# Mutating a minibinder against a bacterial thioesterase domain-containing protein

The target is a bacterial thioesterase domain-containing protein.

Target sequence: MEHPYAELIGFHFEEQRPGYSRCVLEVGDKHRNPHGVTHGAVLYALADTGMGAALYPTLEPGQMCATIQITMNYFKPVVSGVVTCTTEVVNRGKTVAHLESRLFAGELLVATANGNYSIFTPRGSAS

Starting binder: SERLLHQMERSAQFLGARELAEQLRQARAMYPGLNPDERKRVVEEARGRMRAYMEANGMKFSFED

Predicted structure:
Amino acid sequence: MEHPYAELIGFHFEEQRPGYSRCVLEVGDKHRNPHGVTHGAVLYALADTGMGAALYPTLEPGQMCATIQITMNYFKPVVSGVVTCTTEVVNRGKTVAHLESRLFAGELLVATANGNYSIFTPRGSAS
Amino acid sequence: SERLLHQMERSAQFLGARELAEQLRQARAMYPGLNPDERKRVVEEARGRMRAYMEANGMKFSFED
């Protein structure tokens, strides 16, 4: 598997299908801020990647997608253990998709995310 | 089906499984020209390859026709 960012951060996929994904990460020292809490950017990376993983298999031939926005909502600090991020495509329109992610430390909901992605068919490379 | 082949192709692309993605693309490209028995065989082989890749990487296989 050639996924450099997943290797860098240390997350992996447990499930991917059209409209759904599950990503996991075991929190280690490299993920913690100076106060010993998992950096919010780590949880963002799970949500961002999870949304891409859920949406990409829904694309028709020639289609691409791009993030318009992702909003993170952080509820609880995460110090250790495994974080699981589940993502669903909530509404898959012709040109815009809406996605929602839920992040858990064990059974504890620690964050949510919502995001909107554009869906488009690029014309061939101009350059 | 052809849709299933494409969904698996897109998943493989996202996962960085470049060789698998190309194999799935080729299967999808041939699919319209195949008879029903060949289509069934091609899809079954593609599902098997995708399943093997996903399980080897700790993933649950969950693509359905």
């Amino acid at each position: 598997m050639e996924h450099p960012y997943a290797e860098l951060i240390g997350f992996h996929f447990e499930e991917q299908r059209p409209g759904y994904s599950r990503c996991v990460l075991e929190v280690g020292d490299k993920h913690r801020n100076p106060h010993g809490v998992t950096h919010g950017a780590v949880l963002y990376a799970l949500a961002d990647t999870g949304m891409g993983a859920a949406l990409y298999p829904t694309l028709e031939p020639g289609q691409m997608c791009a993030t318009i926005q992702i909003t993170m909502n952080y509820f609880k600090p995460v110090v250790s253990g495994v974080v699981t991020c589940t993502t669903e495509v909530v509404n898959r329109g012709k040109t815009v998709a809406h996605l929602e992610s839920r992040l858990f430390a064990g059974e504890l909901l620690v964050a949510t995310a919502n995001g909107n992605y554009s869906i488009f068919t690029p014309r061939g490379s101009a350059s | 089906s052809e849709r299933l082949l494409h969904q698996m192709e897109r998943s493989a692309q996202f996962l960085g499984a470049r060789e698998l993605a190309e194999q799935l693309r080729q299967a999808r490209a041939m699919y319209p020209g195949l008879n029903p028995d060949e289509r069934k065989r091609v899809v079954e082989e593609a599902r098997g390859r995708m399943r093997a890749y996903m399980e080897a990487n700790g993933m649950k296989f969950s693509f359905e026709d």

Every structure and outcome here is a computer prediction, not a measurement.

## M59A

The binder's loop residue M59 rests against target F13, E14 and E15. What is your verdict on M59A: a help, a hindrance, or neither?

Prediction: A large hindrance. The binder can no longer be placed reliably, probably because alanine is too short to cover this strand.

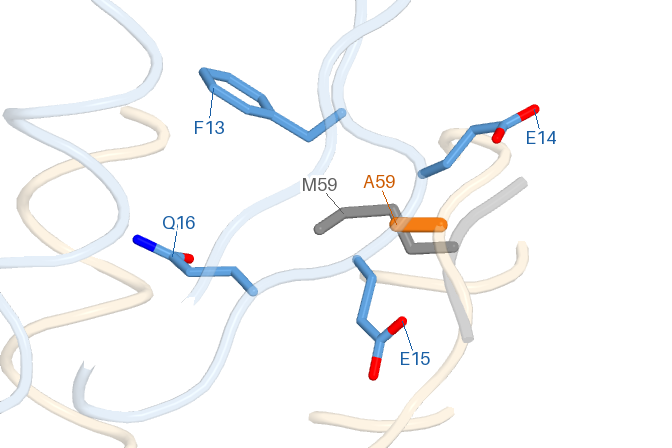
M59A beside target F13, E14, E15 and Q16, with the old side chain gray, the new one orange and target residues blue. The close-ups each come from a single predicted structure, whose polar contacts are dashed; the text counts only contacts that most of the models share.

## L15Y

Binder L15, in helix 1, touches target F13. What would you expect L15Y to do to binding, if anything?

Prediction: Probably weaken it greatly. Tyrosine adds contacts with target M1, E2 and Q16, but binder F14, M59 and F63 each lose a partner. The bulky ring may displace its neighbors.

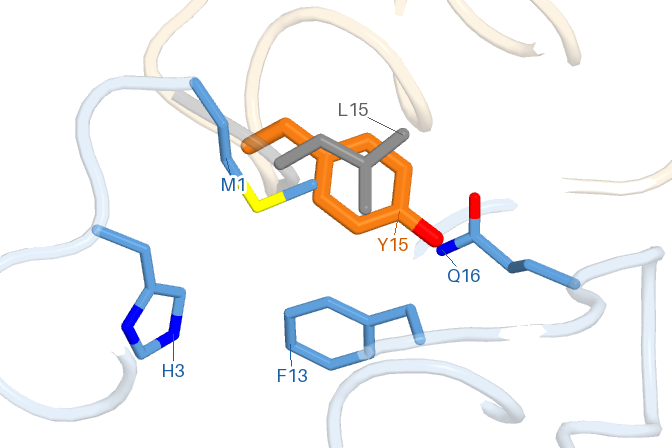
L15Y with target M1, H3, F13 and Q16.

## G48A

Binder G48, in helix 3, makes no lasting target contact. True or false: with G48A, the binder no longer binds as well.

Prediction: False; it binds better, and G48A enters the working design. Alanine also stays clear of the target, though binder K60 now touches target E15. Replacing flexible glycine may steady the helix.

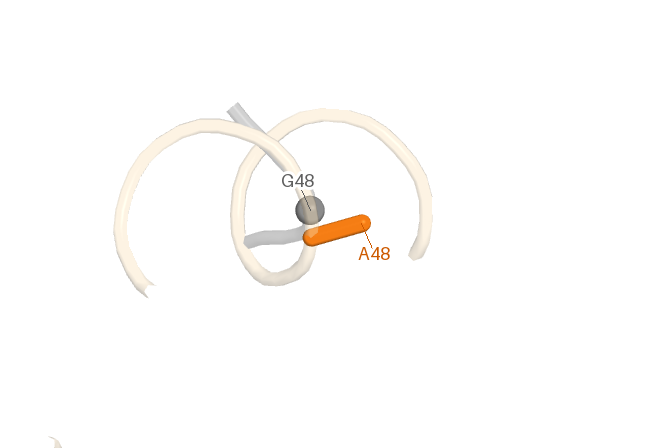
G48A, with no target residue near enough to draw.

## H6N, S11A and A29L

In binder helix 1, H6 hydrogen-bonds to target L59's backbone and touches E60 and P61, while S11 bonds to target Q16. Binder A29, in helix 2, has no regular target partner. Would H6N, S11A and A29L leave it binding any differently?

Prediction: Yes, more strongly, so all three are kept. N6 retains target L59 and P61, A11 loses its hydrogen bond, and binder R28 reaches P61. Helix 2 may settle differently, but no single mutation can take the credit.

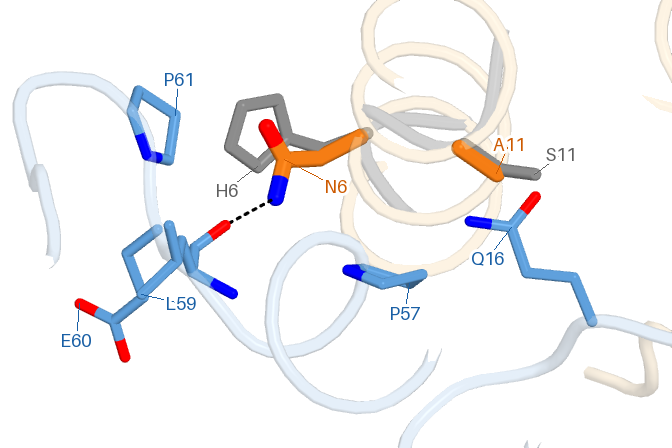
H6N and S11A with target Q16, P57, L59, E60 and P61.

## Q7N, L15F and S62G

In binder helix 1, Q7 touches target P18, and L15 meets target F13 and Q16. The binder loop's S62 hydrogen-bonds to target E15. Are Q7N, L15F and S62G a help, a hindrance, or neither?

Prediction: A hindrance. N7 bonds to target P57's backbone and F15 reaches target M1 and E2, but glycine gives up the E15 bond. As with L15Y, binder F14 loses target T49, hinting that a ring at 15 crowds it.

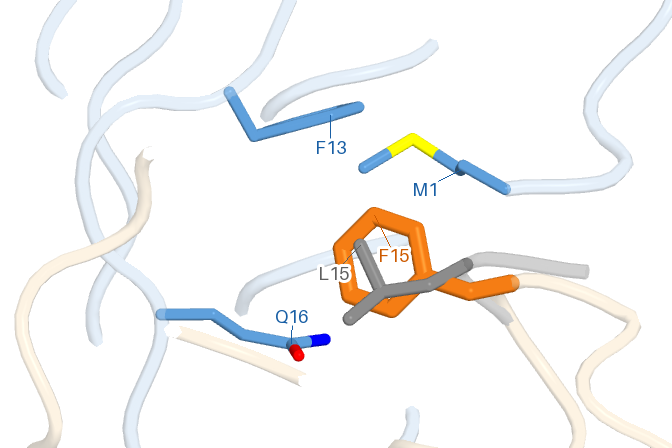
L15F with target M1, F13 and Q16.

## F14M

Binder F14, in helix 1, nestles among target F13, T49, G52, A53 and Y56. What do you expect F14M to do to binding?

Prediction: Probably weaken it sharply. M14 gains a backbone hydrogen bond to target H3 but loses F13 and T49. A flexible chain seems a poor substitute for a flat ring here.

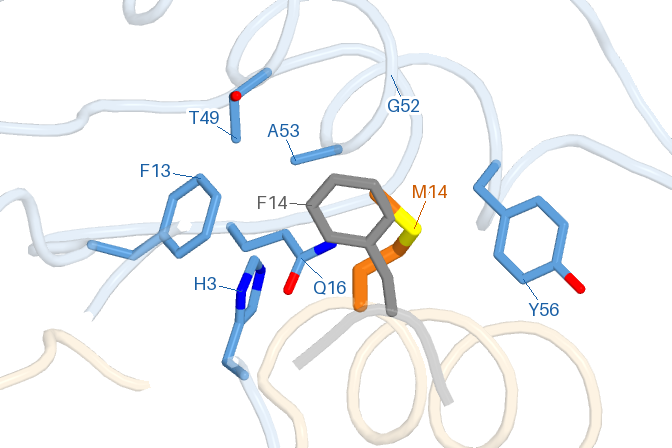
F14M among target H3, F13, T49, G52, A53 and Y56.

## F14S

Take the same binder F14, lying between target F13 and the helix bearing Y56. True or false: F14S binds less well than the working design.

Prediction: True, it binds less well. Serine hydrogen-bonds to target Q16 but keeps only Y56 of the old partners, again suggesting the ring matters. The contacts do not explain why it costs less than methionine.

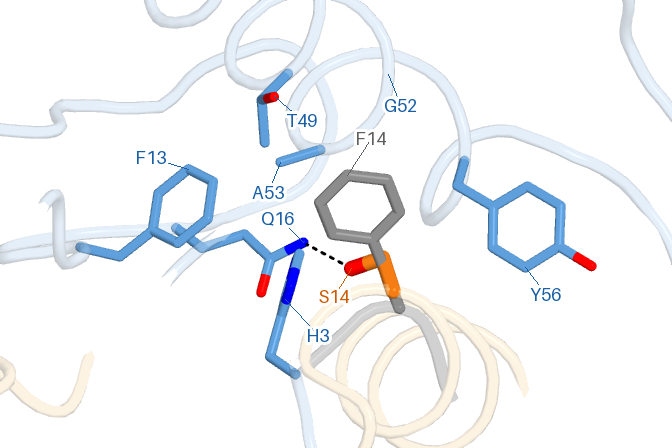
F14S among target F13, Q16, A53 and Y56.

## N6D, R10N and L15E

Along binder helix 1, N6 contacts target L59 and P61, and L15 touches target F13 and Q16. Binder R10 lies against target Y56 and L59, bonding to the backbone of L59, E60 and Q63. Would N6D, R10N and L15E change how the design binds?

Prediction: Yes, it binds far more weakly. D6 loses its hydrogen bond, N10 misses target E60 and Q63, and the new glutamate only grazes the target. Lost reach and added negative charge near target acids may both contribute.

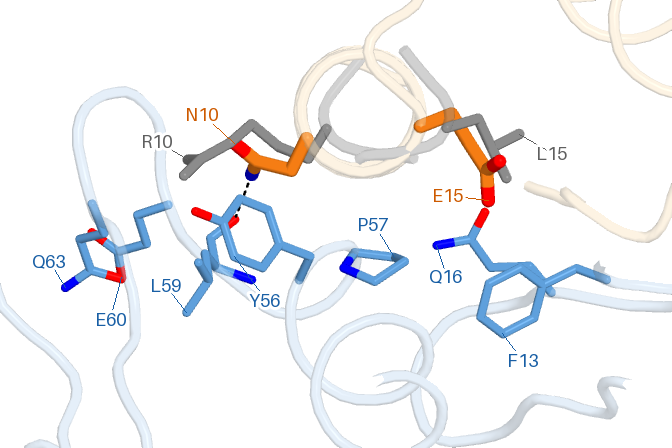
R10N and L15E with target F13, Q16, Y56, L59, E60 and Q63.

## L15I, N57Y and K60L

Binder L15 touches target F13 and Q16, N57 in helix 3 touches target M1, and loop residue K60 pairs backbones with target E14. Your verdict on L15I, N57Y and K60L: help, hindrance, or neither?

Prediction: A major hindrance, with no dependable bound arrangement. Branching at 15 or bulk at 57 could spoil the fit, but the mutations cannot be separated.

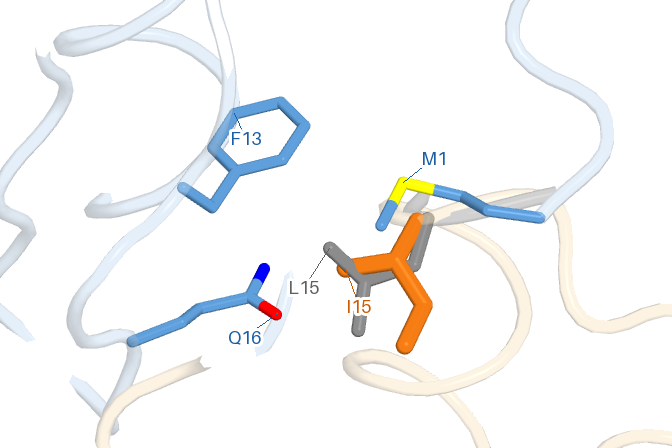
L15I overlaid on the working design's pose, near target M1, F13 and Q16.

## R10Q, A11I and F14V

In binder helix 1, R10 holds the target loop around L59, A11 brushes target Q16 and P57, and F14 sits between target F13 and Y56. What should R10Q, A11I and F14V do to binding?

Prediction: Probably weaken it severely. No convincing complex forms, plausibly because two well-connected side chains shrink together, while isoleucine and valine favor helices less than alanine does.

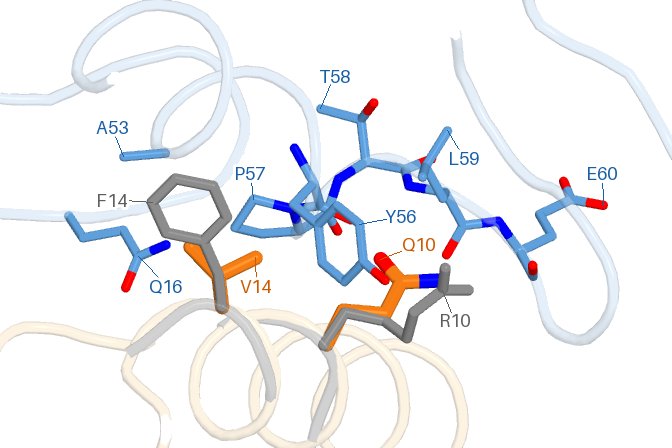
F14V and R10Q overlaid on the working design's pose, near target A53, Y56, P57 and L59.

## F63Y

The binder loop's F63 leans on target Q16, R17 and P18. True or false: with F63Y, binding falls below the working design's.

Prediction: True, it binds less well. Tyrosine keeps target P18 and bonds to Q16's backbone, but packing against Q16 and R17 disappears. The hydrogen bond apparently does not repay that loss.

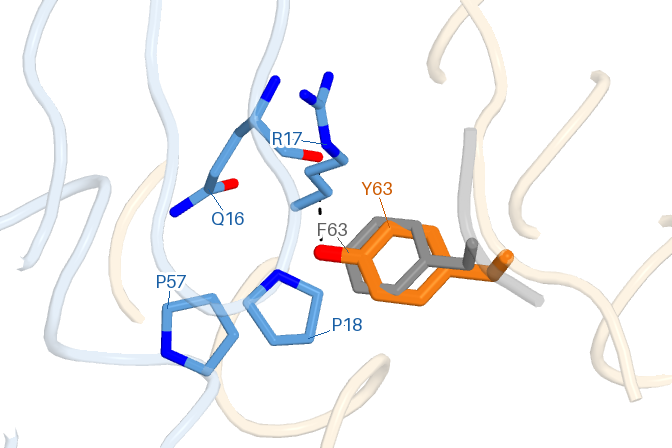
F63Y with target Q16, R17, P18 and P57.

## M54L

Binder M54, in helix 3, only skims target Q16. Would M54L make it bind any differently?

Prediction: Yes, much more weakly, with no settled position on the target. So light a contact cannot explain this; perhaps methionine supports the binder's own packing.

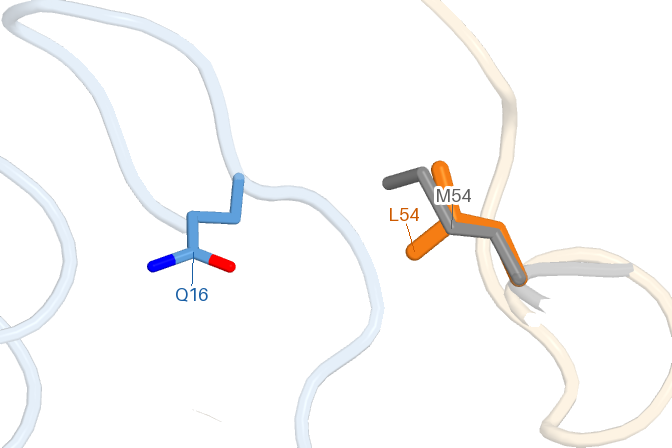
M54L overlaid on the working design's pose, near target Q16.

## A11S, Q13E and R47M

In binder helix 1, A11 grazes target Q16 and P57, and Q13 grazes target Y56. Binder R47, in helix 3, has no persistent target contact. Are A11S, Q13E and R47M a help, a hindrance, or neither?

Prediction: A help, and all three join the working design. S11 regains its hydrogen bond to target Q16, and E13 bonds to target Y56. Binder R10 gains target P57 but loses its bonds to E60 and Q63. The new polar contacts may outweigh those losses, though M47 could also contribute.

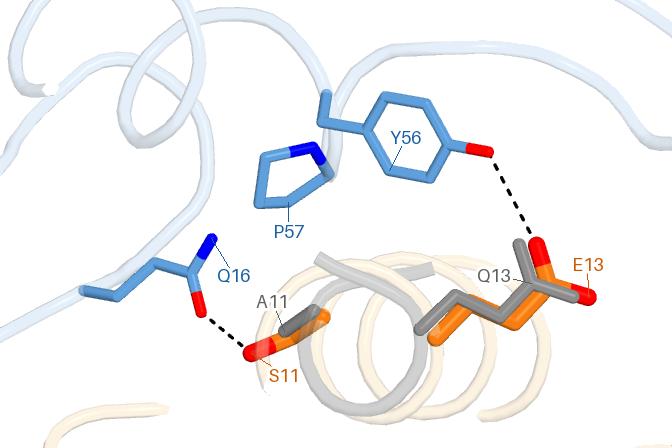
A11S and Q13E with target Q16, Y56 and P57.

## R28P, M59E and K60Q

Binder R28, in helix 2, touches target P61. In the binder loop, M59 covers target F13 through E15, and K60 pairs backbones with target E14. What would you expect from R28P, M59E and K60Q?

Prediction: Probably far weaker binding. The binder's placement becomes uncertain. Proline may disrupt helix 2, and glutamate at 59 may be repelled by target E14 and E15.

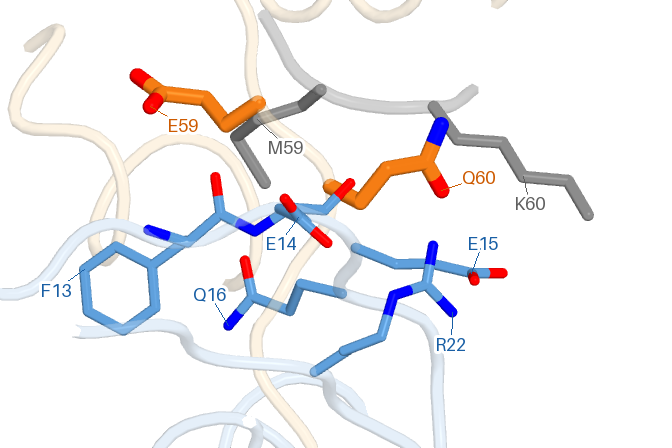
M59E and K60Q overlaid on the working design's pose, near target F13, E14, E15 and R22.

## R10D, M54I and S62N

Binder R10 now lies against target Y56, P57 and L59, while M54 skims target Q16 and S62 bonds to target E15. True or false: with R10D, M54I and S62N, the binder no longer binds as well.

Prediction: True, it binds far less well and finds no reliable docking position. Aspartate lacks arginine's reach, and the M54L result suggests that replacing M54 could be damaging enough alone.

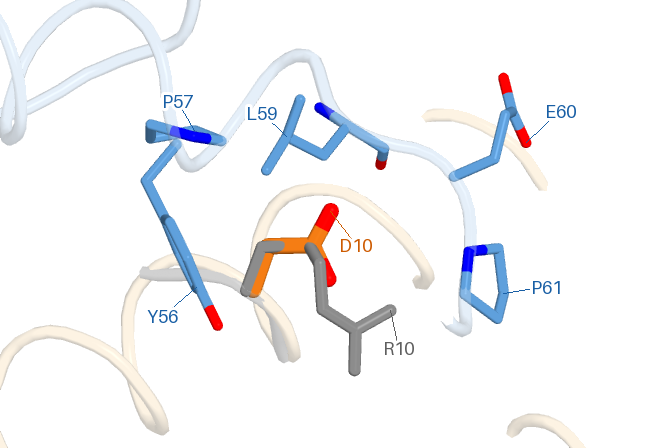
R10D overlaid on the working design's pose, near target Y56, P57, L59 and E60.

## R3K, N6H and L24I

Binder N6 bonds to target L59's backbone and touches P61. Binder R3, in helix 1, and L24, in helix 2, make no sustained target contact. Would R3K, N6H and L24I leave it binding differently?

Prediction: Yes, far more weakly. H6 adds target E60, and binder R10 recovers its bonds to target E60 and Q63. However, R10 stops packing against L59, and binder R28 leaves P61. Histidine may shift the fit against this loop, but the contacts hardly explain so large a drop.

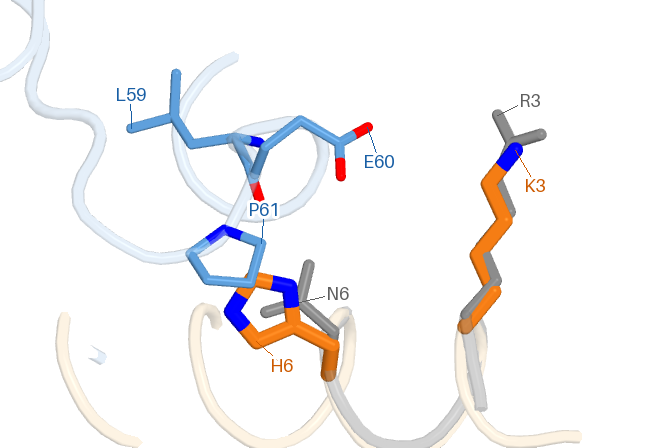
N6H and R3K with target L59, E60 and P61.

## What this target wants from a binder

The best design carries H6N, Q13E, A29L, R47M and G48A, and is predicted to bind far better than the starting binder.

Final sequence: SERLLNQMERSAEFLGARELAEQLRQARLMYPGLNPDERKRVVEEAMARMRAYMEANGMKFSFED

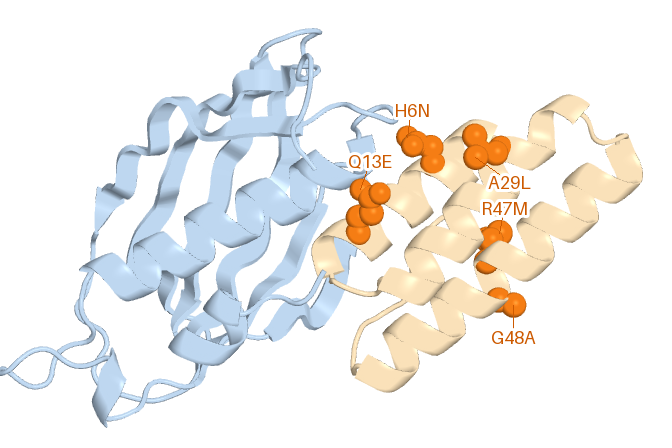
The final complex, with the target pale blue, the binder pale orange and side chains that differ from the start as orange spheres.

On binder helix 1, the predictions favor phenylalanine at 14, between target F13 and Y56, with leucine beside it at 15. They also favor a long arginine at 10, and hydrogen bonds from N6, S11 and E13 to target L59, Q16 and Y56, respectively, although these four positions change only in combination with others.

In the binder loop, they favor methionine at 59 across target F13 to E15, and phenylalanine at 63 against target R17 and P18, with binder K60 and S62 hydrogen-bonding along that strand. In helix 3, they prefer methionine at 54 and alanine at 48, despite little or no target contact.

They argue against shrinking binder positions 10, 14 or 59, placing a ring at 15, or trading snug packing at 14 or 63 for a hydrogen bond.